This site asks a helical binder to solve two chemical problems at once: satisfy the exposed backbone of a β-strand, and cover a shallow nonpolar patch that runs into a loop bearing aromatic side chains. The target is a gamma-butyrobetaine hydroxylase-like N-terminal domain-containing protein from Pseudoalteromonadaceae, and the binder is an 84-residue minibinder.

Target: MYIVTKLHYHRKSKKLDIVFDDGLECSLTSEFLRTHSPSAQVQGHGTGMKLVLNKQHVAITKLEPVGHYAVRLSFDDGHNSGLYSWQYLRTLSTDHDTLWESYQQRVQEHNETEHTVPIKFVP

Starting design: QNENENYLSPFEIQLQGLRHDMDEMERMMNEIGAGSEERREELKRRYEEFKVYFYAFRRRFRRRAKPVVPEFLRRMARIEAFVQ

Co-folded model of the target and the binder:
């Protein structure tokens, strides 16, 4: 079980630095954290993770430890419903490249669908 | 206040987490009253776990923890009497 021992948010780069009790250090962007928020609004209620778009400029405004196991992150877009457990932060850190590539692929597929003009039959 | 919002040291992470857990246990205690044995057992389980983290916190931070220890010990005594 991993424990986060330090959190440092860099407002200019919009990155959260995380240190775990085994010495692992990771830096995760606000965009990555926001688009992979553990809240039900993002994770879905059994329908798969929602594709959260247009968060390239989002910033974290508040870090609130909850118990001995998690931190709540508040974002400047008003999202504050994500409770990031130390285990989830560890997963995001270790699987970052895979998760980010998957997210980027989903964004690309969404953008390609948006460029398809619906066929309308109008008199 | 804003500096603490950007950076949380090991001390601040653990202190704020302990305060959250204490607040939650007190809320549970007030809601249970003399009621459910199941809810009292759950509160007892949380309190026993809390003690492990609290004493580790005291041991780890020593002098930095000293000013807040009396507050925790007073609140812990109330919970301990309730869950016995």
């Amino acid at each position: 079980m991993y424990i986060v021992t330090k959190l440092h948010y860099h407002r200019k780069s919009k990155k959260l630095d995380i240190v775990f009790d085994d010495g692992l250090e990771c830096s995760l962007t606000s965009e990555f954290l926001r688009t992979h928020s553990p809240s039900a609004q993002v994770q879905g209620h059994g329908t798969g993770m929602k594709l959260v778009l247009n968060k390239q400029h989002v910033a974290i405004t508040k870090l609130e430890p909850v118990g001995h196991y998690a931190v709540r992150l508040s974002f400047d877009d008003g999202h504050n419903s994500g409770l990031y457990s130390w285990q989830y932060l560890r997963t995001l850190s270790t699987d970052h490249d895979t998760l980010w590539e998957s997210y980027q692929q989903r964004v690309q597929e969404h953008n390609e669908t948006e460029h398809t003009v619906p066929i309308k039959f109008v008199p | 206040q804003n500096e603490n919002e950007n950076y949380l040291s090991p001390f601040e992470i653990q202190l704020q987490g302990l305060r959250h857990d204490m607040d939650e246990m007190e809320r549970m205690m007030n809601e249970i009253g003399a009621g459910s044995e199941e809810r009292r057992e759950e509160l007892k389980r949380r309190y026993e776990e809390f003690k492990v983290y609290f004493y580790a916190f005291r041991r780890r931070f020593r002098r930095r923890a000293k000013p807040v220890v009396p507050e925790f010990l007073r609140r812990m005594a109330r919970i301990e009497a309730f869950v016995q």

Structures and outcomes here are all computed, so a prediction rather than an assay decides each verdict.

At the start, binder N6 and L8 pair their backbones with target Y9 and L7. The binder's second helix runs from target T5 and W86 across P65 to G67, and its third helix meets target H68. Each trial is compared with the best design so far, called the reference.

## Trial 1: Y53V

Y53V hurts predicted binding. Binder Y53, in the third helix, rests against target H68, and with valine the complex can no longer be placed reliably. A short, branched side chain probably cannot reach the imidazole as a broad ring does.

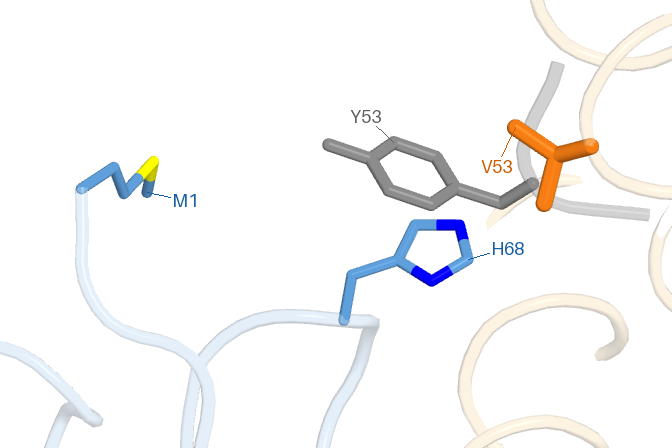
Y53V near target H68, with the old side chain gray, the new one orange and target residues blue. In every panel, a dashed line is a polar contact in that particular model; the text goes by what most predictions agree on, which may be fewer bonds.

## Trial 2: N6D+L8V

Set against the reference, N6D+L8V is predicted to be inferior. Besides pairing with the strand, binder N6 hydrogen-bonds to target R11, and binder L8 covers target L7, L63 and P65. The variant's placement is uncertain. Valine may underfill that nonpolar patch, but the aspartate could also contribute.

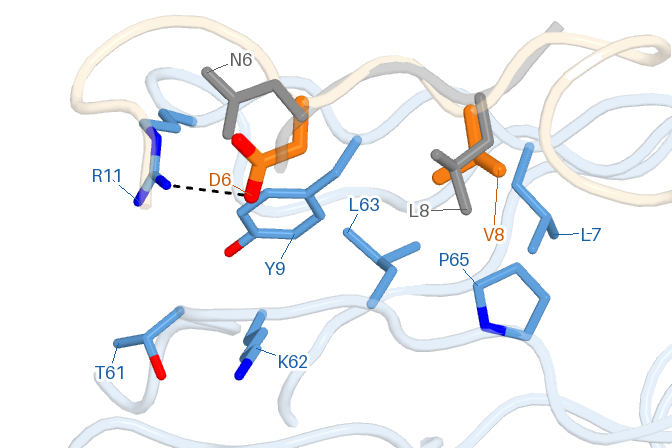
N6D+L8V near target L7, Y9, R11, L63 and P65.

## Trial 3: E49K+R60Y

With E49K+R60Y, modelled engagement is sharply reduced. In the third helix, binder E49 hydrogen-bonds to target H68, while binder R60 only grazes target T5. No dependable complex emerges. Lysine cannot accept a hydrogen bond as glutamate does, a plausible cost, though neither change is tested alone.

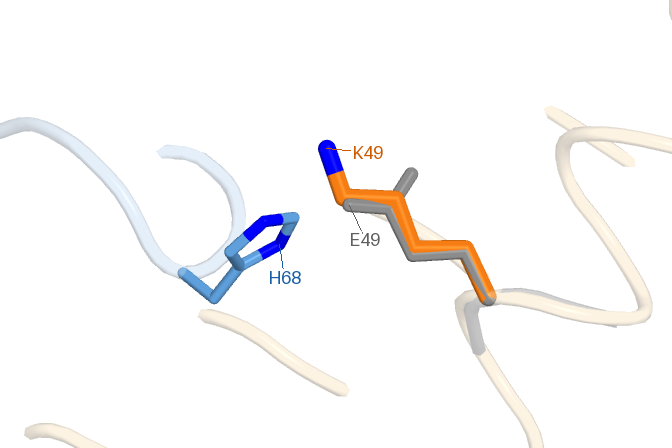
E49K beside target H68, with the variant laid onto the reference's pose.

## Trial 4: Q16L

The Q16L variant is expected to bind more strongly and becomes the reference. Binder position 16, in the second helix, lies against target P65 both before and after. The proline ring offers only hydrocarbon, so leucine likely suits it better than a polar amide.

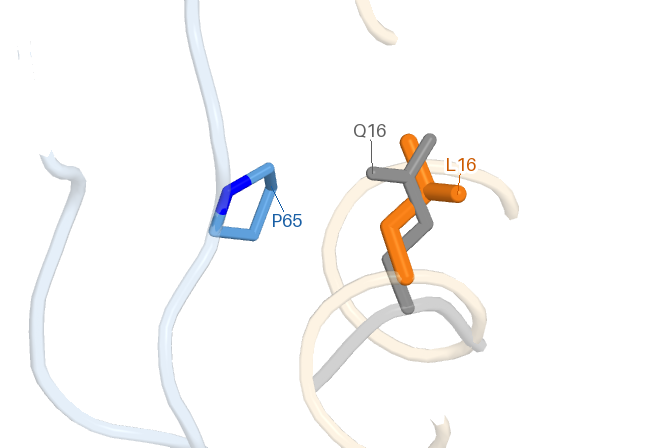
Q16L beside target P65.

## Trial 5: P10S+G17T

The predicted outcome for P10S+G17T is a large loss. Binder P10 touches target T5 and K6, and binder G17 makes a backbone hydrogen bond with target G67. The variant has no well-defined binding position. Threonine may obstruct the close approach that glycine allows, although serine's share is unknown.

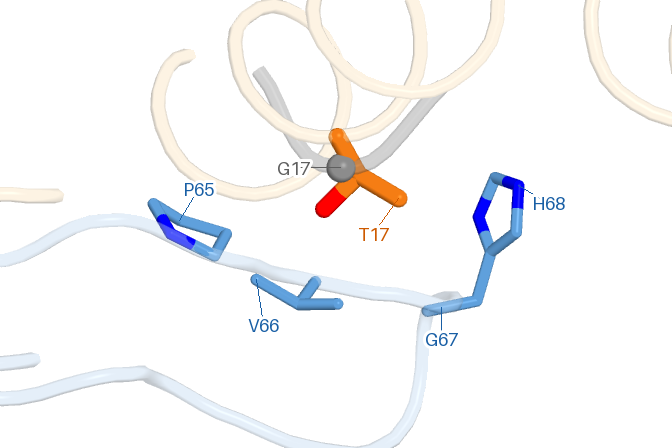
G17T near target P65, V66, G67 and H68.

## Trial 6: Y7W+H20L

Y7W+H20L badly hurts predicted binding. Binder Y7, in the loop before the second helix, leans on target H8, and binder H20 on target V66. The model cannot settle on an arrangement for the variant. Leucine beside valine looks reasonable, and these contacts do not reveal which change is responsible.

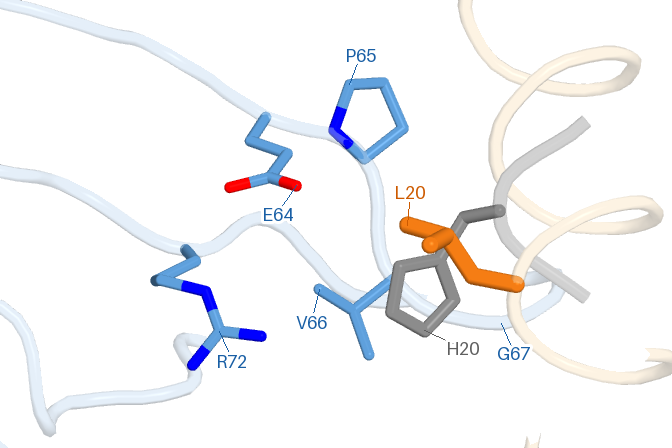
H20L near target P65, V66, G67 and R72.

## Trial 7: H20S+D21E

H20S+D21E proves superior in the prediction and becomes the reference. Binder S20 keeps the histidine's contact with target V66. Binder D21 hydrogen-bonds to the backbone of target G67, whereas the longer E21 only brushes G67 and H68. Meanwhile binder Y53 gains packing and a hydrogen bond with target Y69. The pair may let the helices settle differently against the loop, so a local bond can be lost while the whole improves.

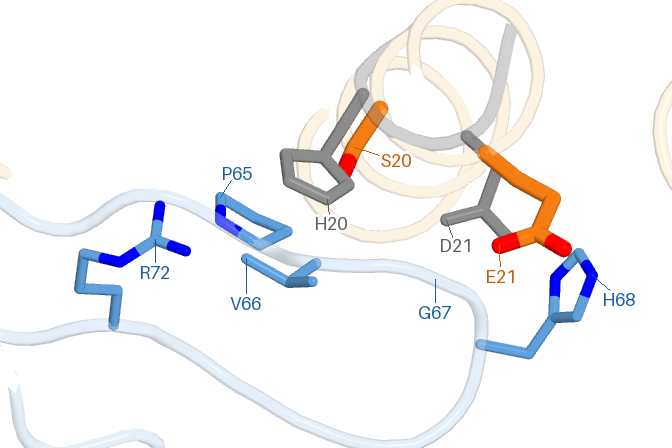
H20S+D21E near target V66, G67 and H68.

## Trial 8: N6A+F50L

Computed engagement falls steeply with N6A+F50L. Binder A6 retains the backbone bond to target Y9, and L50 gives up the phenylalanine's marginal touch on target H68. Elsewhere, binder G17 bonds to target G67 and binder E49 to target H68, but binder Y53 loses target Y69. The third helix may have shifted, though the cause cannot be assigned to either change.

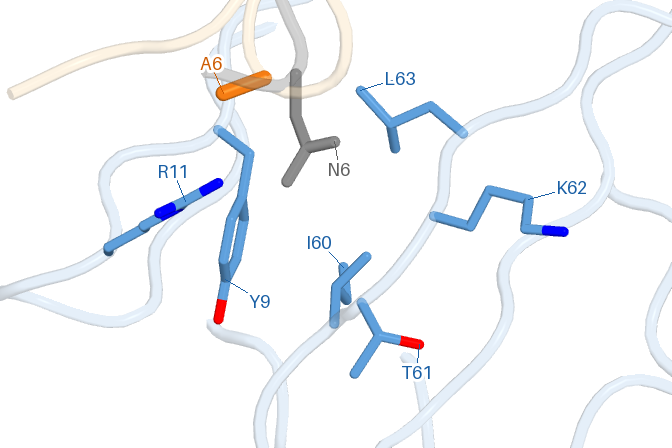
N6A near target Y9, R11, T61 and L63.

## Trial 9: L16I+Y53W

All told, L16I+Y53W is predicted to bind more weakly. Binder I16 still meets target P65. Binder W53 packs against target G67 and H68 and hydrogen-bonds to H68, but abandons target Y69. Losing Y69 again accompanies a decline, suggesting that it matters, although isoleucine's shape may also cost something.

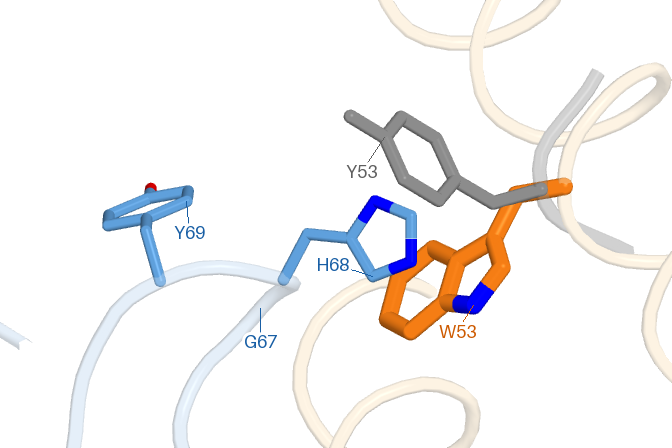
Y53W near target G67, H68 and Y69.

## Trial 10: G17W

G17W is a large predicted loss. Binder G17 passes close to target P65 and G67, scarcely touching them, and tryptophan leaves no credible placement. Together with the threonine variant, this suggests that the helix has little room for a side chain here.

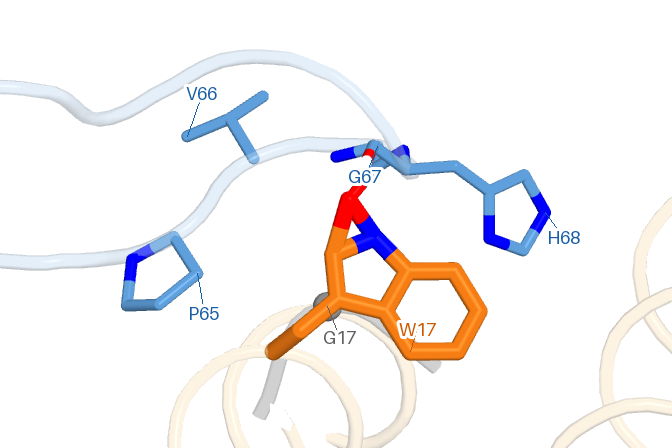
G17W near target P65, V66, G67 and H68.

## Trial 11: L16V

L16V severely hurts modelled binding. Binder L16 lies on target P65, whereas with valine the binder's position becomes uncertain. Being nonpolar is evidently insufficient. Valine is shorter than both leucine and the original glutamine, and its branching next to the backbone is less favorable in a helix.

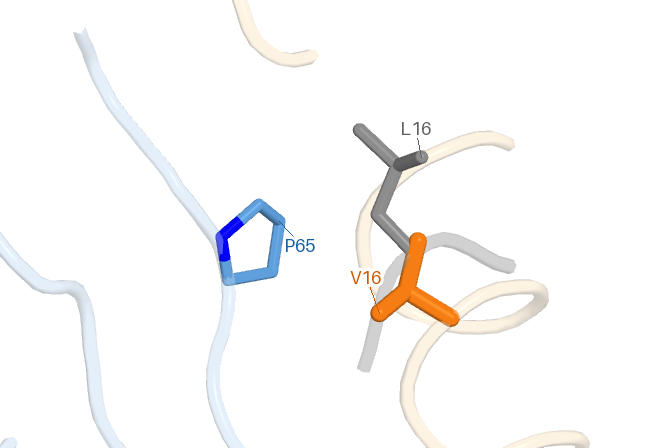
L16V beside target P65.

## Trial 12: L8M+L16W

Against the reference, L8M+L16W is predicted to be far inferior. The two binder leucines share target P65, with L8 also covering target L7 and L63. No reliable complex forms in the model. Tryptophan may crowd the patch, or flexible methionine may fit it poorly.

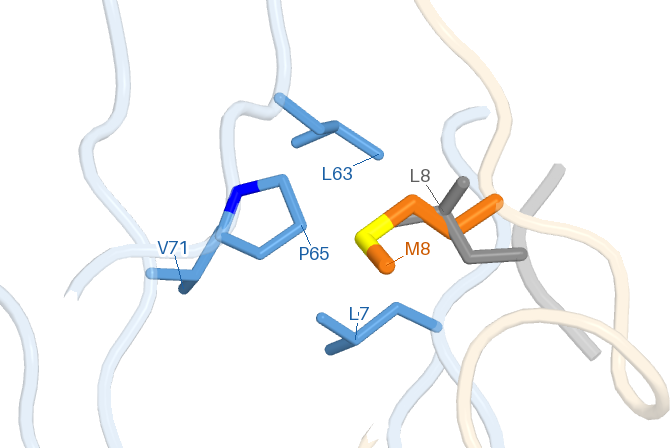
L8M near target L7, L63, P65 and V71.

## Trial 13: L8K

L8K reduces predicted engagement. Binder K8 keeps the backbone bond to target L7 and still touches target L63, but loses the packing on L7 and P65. Binder G17 gains a backbone bond with target G67, while binder E5 loses its salt bridge to target R11. Lysine's slender chain and charged tip probably cover this nonpolar patch less well than leucine.

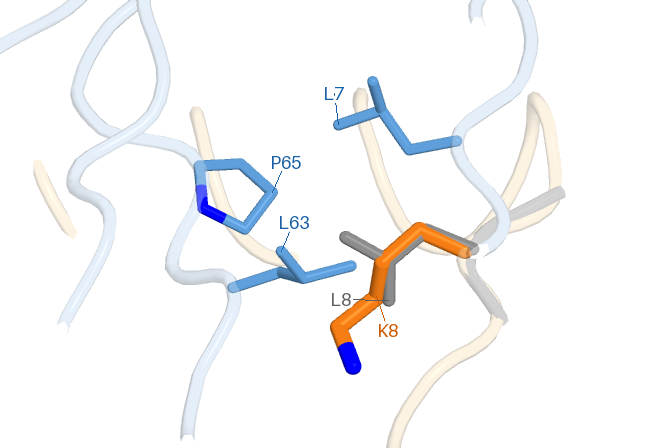
L8K near target L7, L63 and P65.

## Trial 14: P10A+V52R

The P10A+V52R variant is expected to bind more strongly and becomes the reference. Binder A10, early in the second helix, keeps the packing on target T5 and adds a backbone hydrogen bond to it, plausibly because alanine has the amide hydrogen that proline lacks. The gain comes despite losing the salt bridge from binder E5 to target R11. Neither valine nor arginine at binder position 52 contacts the target consistently, but an indirect contribution remains possible.

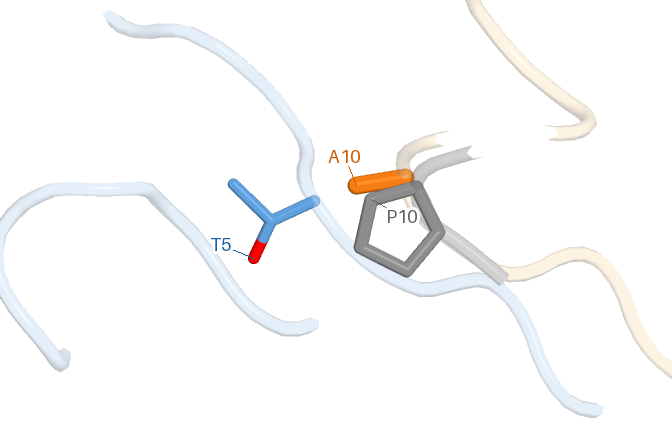
P10A beside target T5.

## Trial 15: N6Y+R46K

The predicted outcome for N6Y+R46K is a wash, so the reference stays. Binder Y6 keeps the backbone bond to target Y9, but trades the asparagine's hydrogen bond and packing with target R11 for packing on target Y9, T61 and L63. Binder position 46 has no lasting target contact either way, and binder E21 gains contact with target G67. The trade appears roughly even.

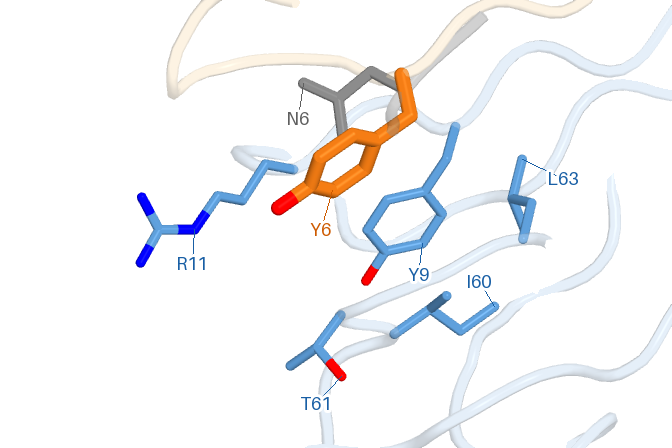
N6Y near target Y9, R11, T61 and L63.

## Trial 16: L8P+E21N

L8P+E21N greatly hurts predicted binding. Binder L8 pairs with target L7 and covers the nonpolar patch, while binder E21 rests on target H68. The variant cannot be placed with confidence. Proline removes both an amide hydrogen from the pairing segment and leucine's reach, making it the likelier cause, though asparagine is not excluded.

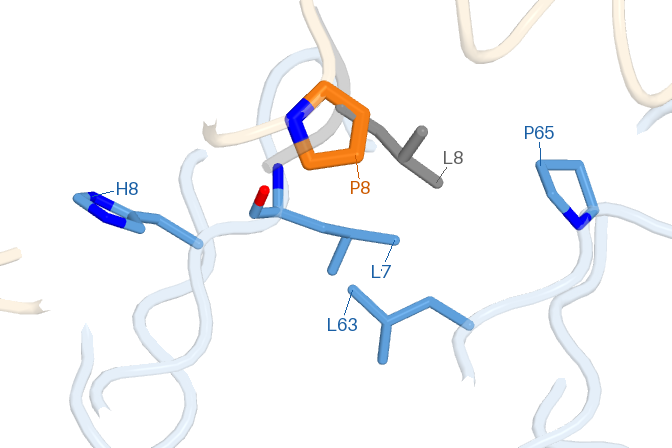
L8P near target L7, H8, L63 and P65, with the variant laid onto the reference's pose.

## Trial 17: N6Y

N6Y alone is indistinguishable from the reference in predicted binding and is not kept. Binder Y6 again preserves the backbone bond to target Y9, and packs on target Y9 and T61 in place of R11. The asparagine's side-chain hydrogen bond therefore seems replaceable by aromatic packing.

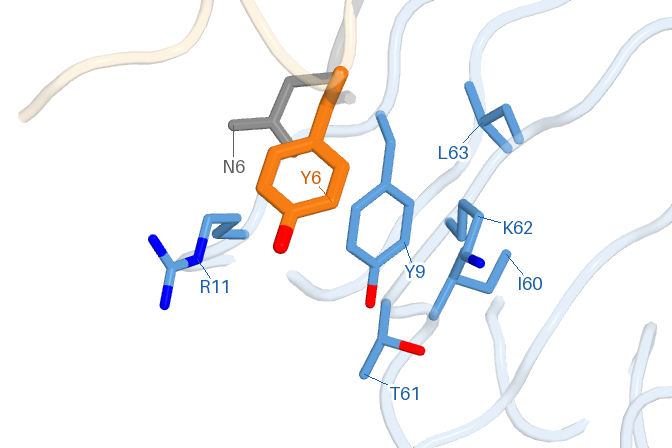
N6Y near target Y9, R11, T61 and L63.

## The resulting design

The best design comes from trial 14. It carries P10A+Q16L+H20S+D21E+V52R and is predicted to bind far better than the start, with a confidently modelled interface.

Final design: QNENENYLSAFEIQLLGLRSEMDEMERMMNEIGAGSEERREELKRRYEEFKRYFYAFRRRFRRRAKPVVPEFLRRMARIEAFVQ

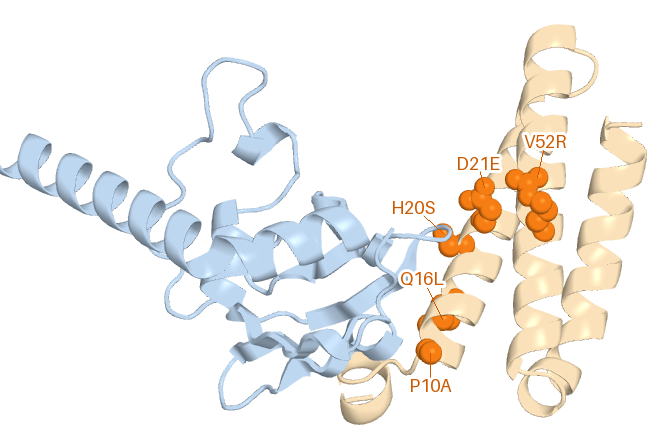
The final complex, with the target pale blue, the binder pale orange and side chains that differ from the start as orange spheres.

## What this target wants

The predictions favor backbone pairing from binder positions 6, 8 and 10 to target Y9, L7 and T5. Asparagine and tyrosine serve equally at 6, and alanine at 10 appears in an improved pair. Proline is best kept out of 8 and 10.

They also favor leucine at binder positions 8 and 16, covering target L7, L63 and P65. Lysine at 8 and valine at 16 each weaken predicted binding on their own. Binder Y7 rests on target K6 and H8, and binder I13 spans target V4 through L7 and W86, though neither is varied alone.

Along the target's V66 to Y69 segment, the preferred binder has glycine at 17, serine and glutamate together at 20 and 21, and tyrosine at 53 reaching both target H68 and Y69. Bulk at 17 is to be avoided, as is shrinking Y53, and variants that lose its contact with target Y69 fare worse in the predictions.